# A nanobody against a Pseudomonadota glycosyltransferase

The starting design is a 118-residue nanobody that rests its CDR loops and one framework face on a largely hydrophobic, helical patch of a Pseudomonadota glycosyltransferase.

Target: MKVAFFQPYLANWRIEFLEYFTDKFKSGEVIVYDGGFGGKNDTKSVSGNKARFSFKKLMSFSPVFKFKGQIYPFYFSPFLFFNLVKDMPDVVVTEGEINFINNISILFYCFIFNKKYVWWSLGKVRTRKKNIVNKFLDPIVDFLLLRASCVMARNTLAQSYYINEKGINASKVIVAPNSMNHHKVENFTEENRVKLLKTKKK

Starting nanobody: QVQLQESGGGLVQAGGSLRLSCAASGTVSRGDFMGWYRQAPGKEREFVATIYGSTITYYADSVKGRFTISRDNAKNTVYLQMNSLKPEDTAVYYCAVLRPLGNPLKYWGQGTQVTVSS

The predicted pose of the binder on its target:
Amino acid sequence: MKVAFFQPYLANWRIEFLEYFTDKFKSGEVIVYDGGFGGKNDTKSVSGNKARFSFKKLMSFSPVFKFKGQIYPFYFSPFLFFNLVKDMPDVVVTEGEINFINNISILFYCFIFNKKYVWWSLGKVRTRKKNIVNKFLDPIVDFLLLRASCVMARNTLAQSYYINEKGINASKVIVAPNSMNHHKVENFTEENRVKLLKTKKK
Amino acid sequence: QVQLQESGGGLVQAGGSLRLSCAASGTVSRGDFMGWYRQAPGKEREFVATIYGSTITYYADSVKGRFTISRDNAKNTVYLQMNSLKPEDTAVYYCAVLRPLGNPLKYWGQGTQVTVSS
Repeated sequence: MKVAFFQPYLANWRIEFLEYFTDKFKSGEVIVYDGGFGGKNDTKSVSGNKARFSFKKLMSFSPVFKFKGQIYPFYFSPFLFFNLVKDMPDVVVTEGEINFINNISILFYCFIFNKKYVWWSLGKVRTRKKNIVNKFLDPIVDFLLLRASCVMARNTLAQSYYINEKGINASKVIVAPNSMNHHKVENFTEENRVKLLKTKKK
Repeated sequence: QVQLQESGGGLVQAGGSLRLSCAASGTVSRGDFMGWYRQAPGKEREFVATIYGSTITYYADSVKGRFTISRDNAKNTVYLQMNSLKPEDTAVYYCAVLRPLGNPLKYWGQGTQVTVSS
């Protein structure tokens, strides 16, 4: 079984998770697509060549749209569909809401080739105001979310959001934190995870 | 609507060949994908091959180089030439028409059994 992760940007803390997952996923192959949109806030430039997973940097665009004081970054990797078809992964793990344009390509790939995708997300952004831009985007994001085979919620708050507000079957929603250093996981408390997710996007 | 009828399945020894046919009744446009999918006992249905138009083809890695998909638009028929068959190819093979803009989005045939003995 081949699993592909699409990351709009690839941060050091995500590398740790991907290395851990790859080490535990001995029955198959892992591919990581990097969109290259990463900010420098909490990331360092990463050489994916040191990792056990296969790594592909994709040509990508990140136009920014401003509307009523809100900034809407869009992430688009025009060759994502071609790379998916070339590599033919059985499962695609995608970033959720922020990656909706690329998720259209992922959905189309999964539709044609009878493959599955997994929605990996923080869930609800409580500080966003409802406006006409969100009114048009939310149905598109919801359509894509509802066709995911599984949701990897980054914490228990996100899990509750997908179950209770989006109506996703609880059996399809699992908790998978953003950072998966196994030496750190046992010391991580629920409050620290909640604080991290509220003060940091992702 | 579209109805699909597969034929050409059967029992064959490893290394042998079969040719599957699928006739579509109803309208199938050039904007539709026609393809083959298979399901082994206890497994989920998996992609085998698809054709878009008459020339654009995609194959699963497990069958690439051994299987060839083709389409006769005049007969509204899709074919799967299966060469160098392996026991792992044993499955029910389903023909499909996929309509990205349709309702329903997918049409399935009833399936034809392919059994490859070692």

All structures and outcomes here are computed, and none has been confirmed by experiment. Numbering is sequential along each chain, without an antibody scheme.

The binder's Phe33, Leu98, Pro100, Leu105 and Lys106 together cover target Phe108, Phe111 and Ile112. Binder Phe47 and Tyr58 meet target Phe113. In the framework, Tyr37 hydrogen-bonds to the backbone of target Ile112, the Arg45 backbone hydrogen-bonds to target Asn114, and Glu44 forms a salt bridge with target Lys116.

Each trial mutates the working design, the best binder so far, and is compared with it.

## 1. What does Leu105Trp do?

It ranks lower and is dropped. Leu105, in CDR3, lies against target Phe111, whereas the tryptophan variant cannot be placed reliably. The bulky indole may be hard to accommodate here.

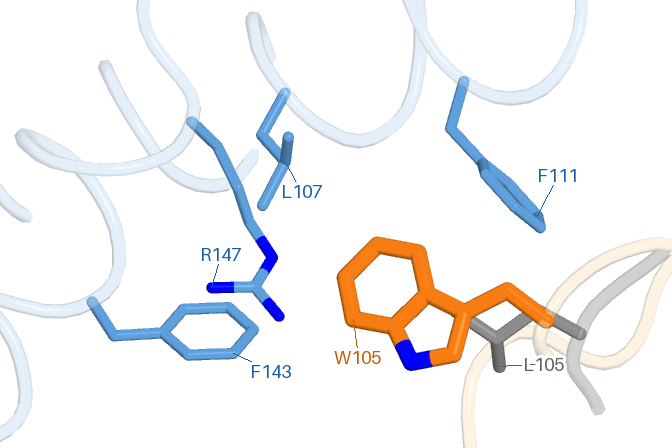
Leu105Trp, with the old side chain gray, the new one orange, and target Leu107, Phe111, Phe143 and Arg147 blue. Dashes in these pictures mark polar contacts in a single prediction; the text follows the consensus of the predictions, so the two can differ.

## 2. How does Phe33Tyr+Leu105Phe fare?

The pair brings a large predicted loss. Phe33, in CDR1, contacts target Phe108 and Ile112, while Leu105 covers the neighboring Phe111. With both changed, the binding arrangement becomes uncertain, and this trial cannot separate their effects.

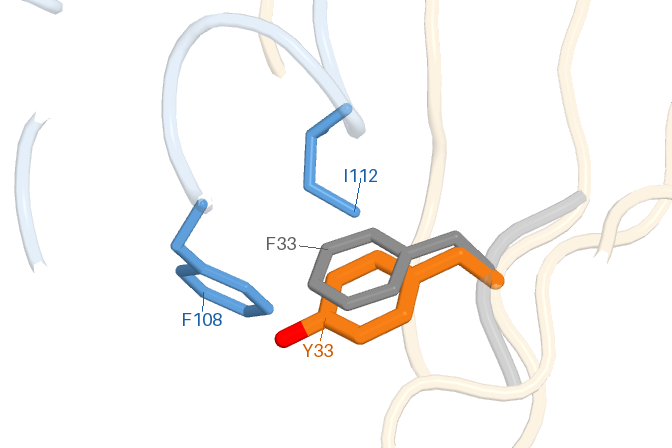
Phe33Tyr overlaid on the earlier pose, beside target Phe108 and Ile112.

## 3. What about Phe33Tyr alone?

It ranks far lower, with no dependable placement on the target. One added hydroxyl is therefore enough to do harm. It probably crowds target Phe108 and Ile112 or is buried without a hydrogen-bond partner.

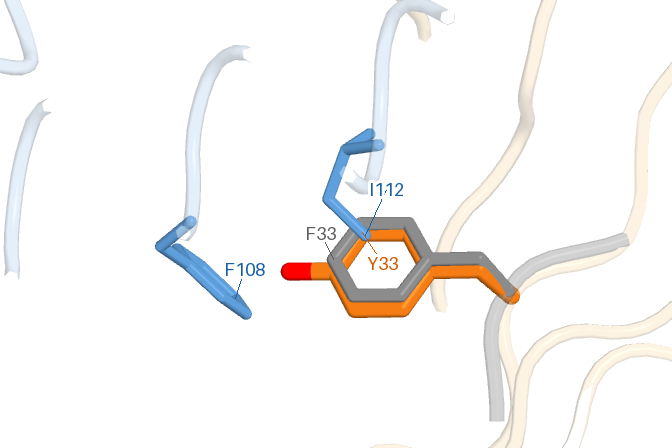
Phe33Tyr superimposed on the earlier pose, with target Phe108 and Ile112.

## 4. What follows from Tyr59Ile+Leu105Pro?

This is predicted to be strongly deleterious, and no convincing complex emerges. Tyr59, in CDR2, only grazes target Met88, while Leu105 contacts target Phe111. Proline restricts the backbone and might distort CDR3, though either mutation could be responsible.

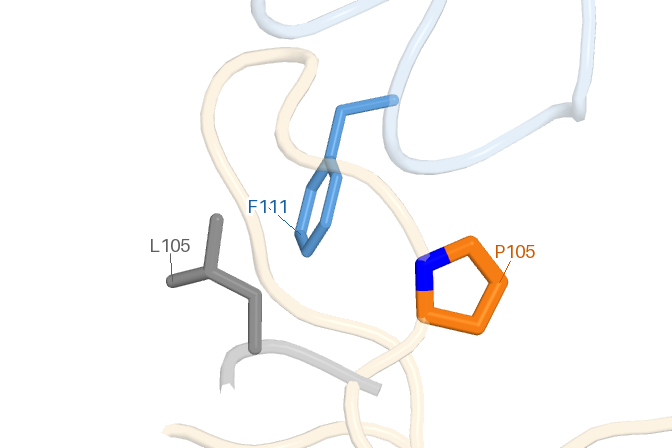
Leu105Pro overlaid on the earlier pose, near target Phe111.

## 5. Where does Leu105Ile+Lys106Val rank?

It ranks much lower. Both original side chains lean on target Phe111, and the variant's position is uncertain. Two adjacent residues that branch close to the backbone may reshape the loop.

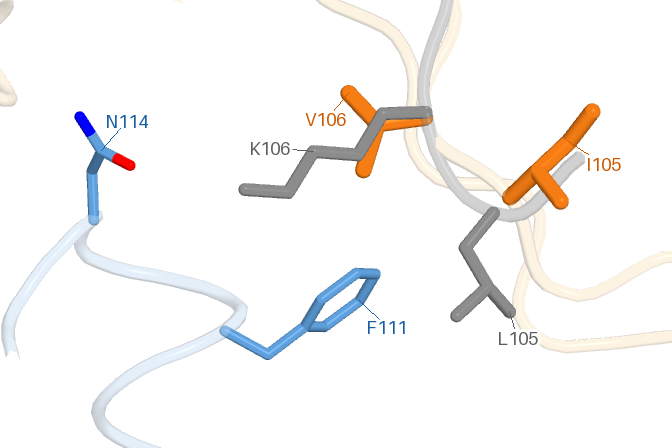
Leu105Ile+Lys106Val on the earlier pose, with target Phe111 and Asn114.

## 6. What does Tyr58His+Arg99Lys change?

The result is a large predicted loss, without a reliable pose. Tyr58, in CDR2, sits against target Val85 and Phe113, whereas Arg99, in CDR3, merely brushes target Phe111. The smaller, more polar histidine may suit its hydrophobic neighbors poorly, but its effect is not isolated.

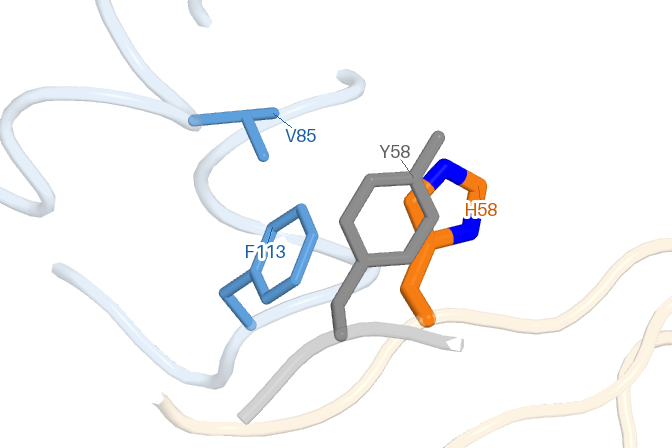
Tyr58His beside target Val85 and Phe113.

## 7. How does Tyr58Phe compare?

It gives a predicted gain and becomes the working design. The ring contacts target Val85 and Phe113 both before and after, so the contacts alone do not explain the gain. Plausibly, a ring without a hydroxyl is easier to bury against these nonpolar residues.

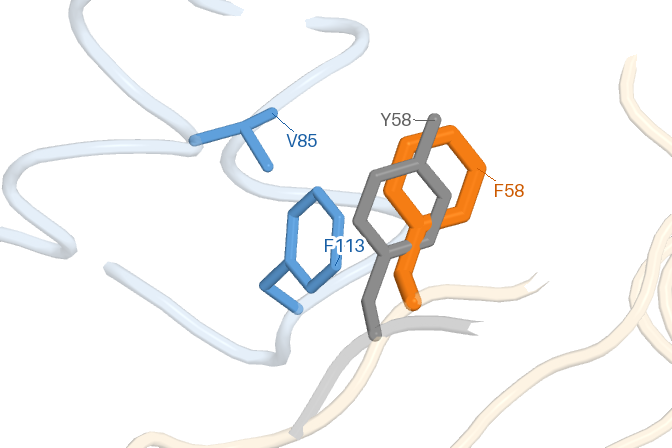
Tyr58Phe with target Val85 and Phe113.

## 8. What happens with Pro100Phe+Leu105Val?

The variant ranks far lower and cannot be positioned with confidence. In the working design, CDR3's Pro100 touches target Phe108 and Phe111, and Leu105 also meets the latter. Losing proline's rigidity or leucine's reach could unsettle that fit.

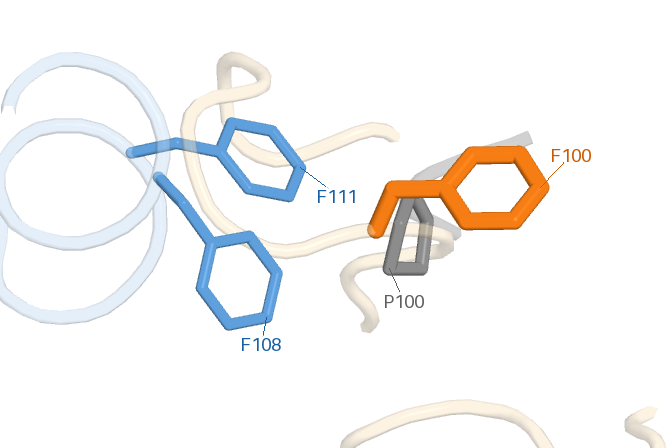
Pro100Phe overlaid on the earlier pose, with target Phe108 and Phe111.

## 9. How does Leu98Lys+Leu105Tyr fare?

The pair is predicted to be beneficial, and both mutations are kept. Lys98, in CDR3, preserves leucine's packing against target Phe111 and Ile112 and adds hydrogen bonds to the target's Phe111 backbone and Asn114. Lysine seems suited to this spot because its hydrocarbon stem ends in a polar tip.

Tyr105 only skims target Phe111, where leucine had packed, and binder Pro100 gains contact with target Ile112. The new bonds may explain the gain, but neither mutation is tested alone.

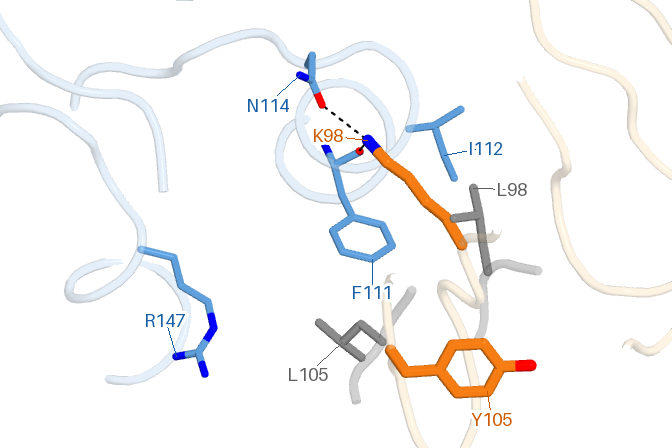
Leu98Lys+Leu105Tyr among target Phe111, Ile112, Asn114 and Arg147.

## 10. What comes of Phe33Tyr+Tyr59Asn?

A large predicted loss follows, and the complex is poorly defined. Tyr59 has little contact to lose at target Met88, while Phe33 presses on target Phe108 and Ile112. Phe33Tyr is the likelier cause, given its effect alone in trial 3.

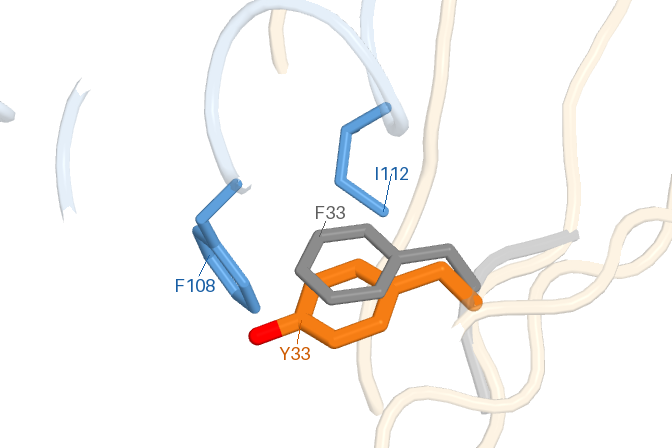
Phe33Tyr set on the earlier pose, near target Phe108 and Ile112.

## 11. Where does Phe33Val+Tyr105Leu rank?

It ranks far lower, with no trustworthy placement. Position 105, in marginal contact with target Phe111, returns to a residue that earlier designs tolerate. Suspicion thus falls on valine, which may be too short to span target Phe108 and Ile112.

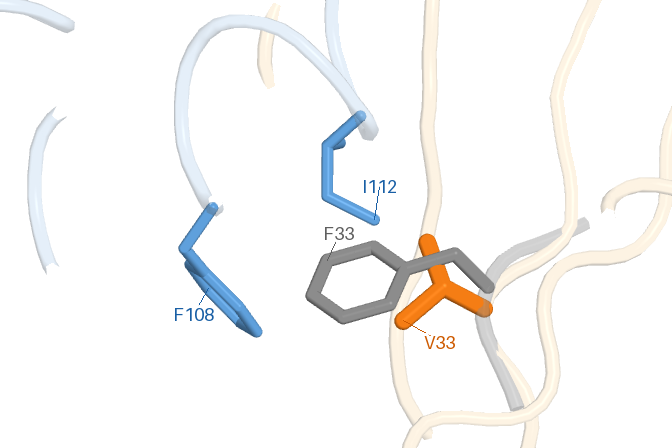
Phe33Val overlaid on the earlier pose, beside target Phe108 and Ile112.

## 12. What does Asn103Leu+Pro104Phe do?

It ranks higher, and both mutations join the working design. Neither original CDR3 residue touches the target consistently. Phe104 now nestles among target Leu107, Phe108, Phe111 and Phe143, while Leu103 just reaches target Phe143 and Arg147. Binder Pro100 loses its contact with target Ile112. Filling the aromatic cluster probably outweighs that loss, although the two mutations share the credit.

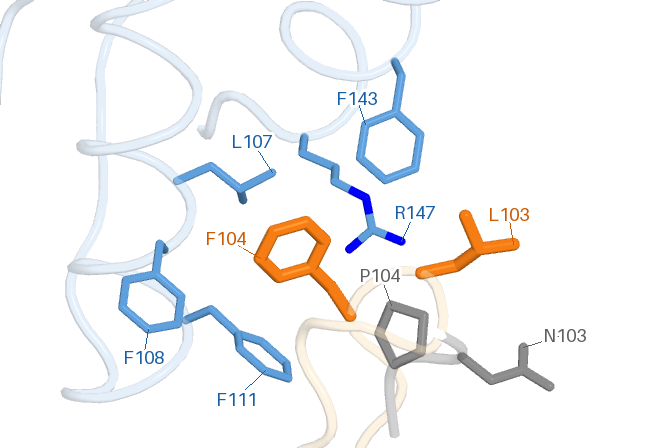
Asn103Leu+Pro104Phe with target Leu107, Phe108, Phe111, Phe143 and Arg147.

## 13. How does Phe58Leu compare?

It is predicted to be strongly deleterious. The nanobody adopts a different pose, with residue 58 leaving target Val85 and Phe113 for Gly69. Hydrophobicity alone seems insufficient here, and the broad, flat ring may help hold the orientation.

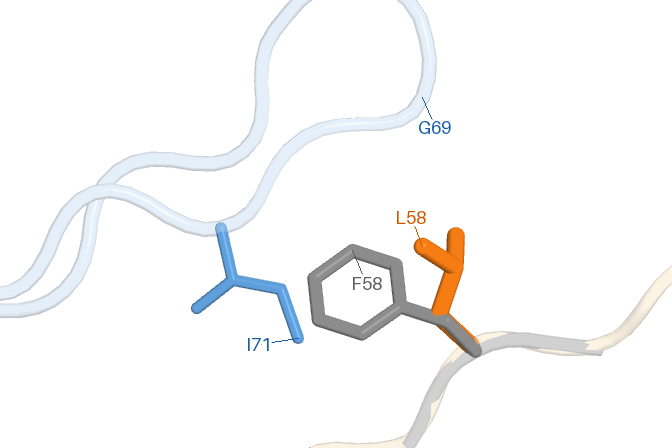
Phe58Leu near target Gly69 and Ile71, with the old binder laid onto the new pose.

## 14. What happens with Arg99Tyr+Lys106Val?

The pair is predicted to be neutral and is not adopted. Residue 99 still grazes target Phe111, and valine packs against that ring as lysine does. Position 106 apparently needs no charge, which hints that the loss in trial 5 involves Leu105Ile or the different surrounding loop.

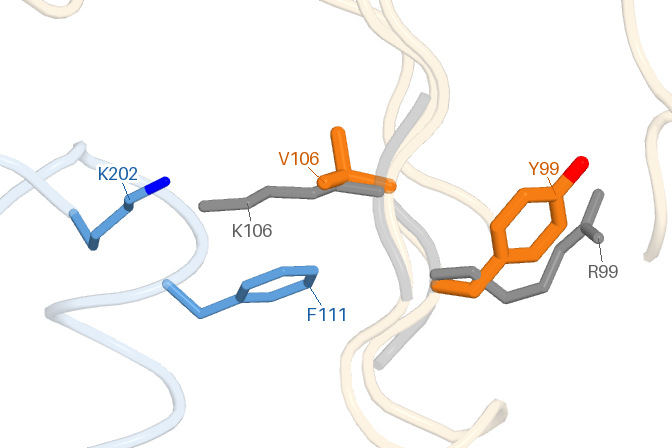
Arg99Tyr+Lys106Val with target Phe111 and Lys202.

## 15. What follows from Thr50Glu+Pro100Thr?

The predicted loss is large, and the pose becomes unreliable. Thr50, in CDR2, lightly touches target Ile112 and Phe113, where a charge could be costly to bury. Replacing Pro100 might also loosen the loop over target Phe108 and Phe111.

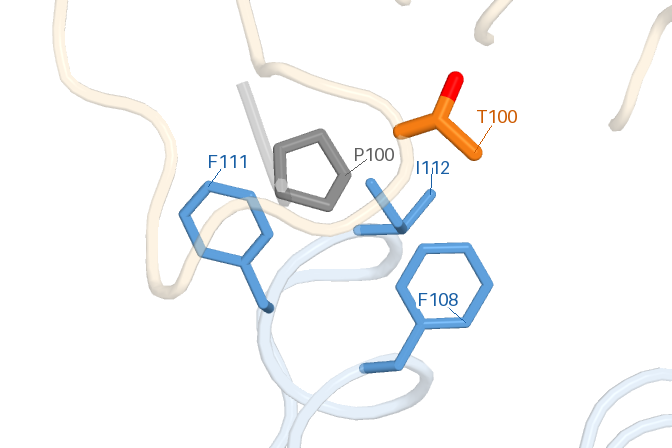
Pro100Thr on the earlier pose, with target Phe108, Phe111 and Ile112.

## 16. How does Phe33Glu+Phe104Leu fare?

It ranks much lower and yields no credible complex. Glutamate puts a charge where Phe33 meets target Phe108 and Ile112, and leucine replaces the ring that fills the target's aromatic cluster. Either could account for the loss.

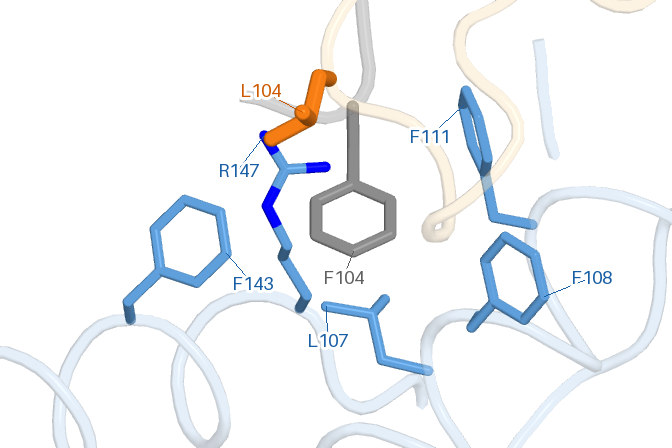
Phe104Leu on the earlier pose, among target Leu107, Phe108, Phe111, Phe143 and Arg147.

## What this target wants from a binder

The best design comes from trial 12. It carries Tyr58Phe+Leu98Lys+Asn103Leu+Pro104Phe+Leu105Tyr, ranks far higher than the start, and has a confidently predicted interface.

Final nanobody: QVQLQESGGGLVQAGGSLRLSCAASGTVSRGDFMGWYRQAPGKEREFVATIYGSTITFYADSVKGRFTISRDNAKNTVYLQMNSLKPEDTAVYYCAVKRPLGLFYKYWGQGTQVTVSS

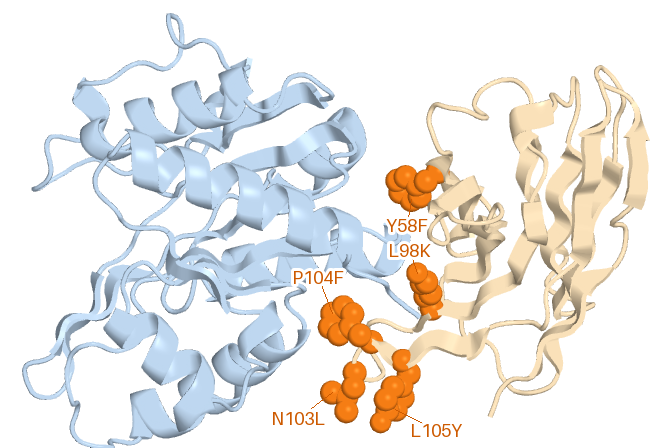
The final complex, with the target pale blue, the binder pale orange, and side chains that differ from the start as orange spheres.

The predictions favor phenylalanine at three binder positions: 33 against target Phe108 and Ile112, 58 against target Val85 and Phe113, and 104 among target Leu107, Phe108, Phe111 and Phe143. They also favor designs with Pro100 on the helix and Lys98 combining packing with hydrogen bonds, although positions 98, 100 and 104 are tested only in paired mutations. Framework residues Tyr37, Glu44, Arg45 and Phe47 support the modelled interface but are never varied.

Binder positions 99 and 106 appear more tolerant, while 105 calls for caution, since most variants there rank lower. The predictions argue against a hydroxyl at 33 or leucine at 58. Less directly, they discourage shrinking the other rings, replacing Pro100, or placing acidic side chains against the hydrophobic patch.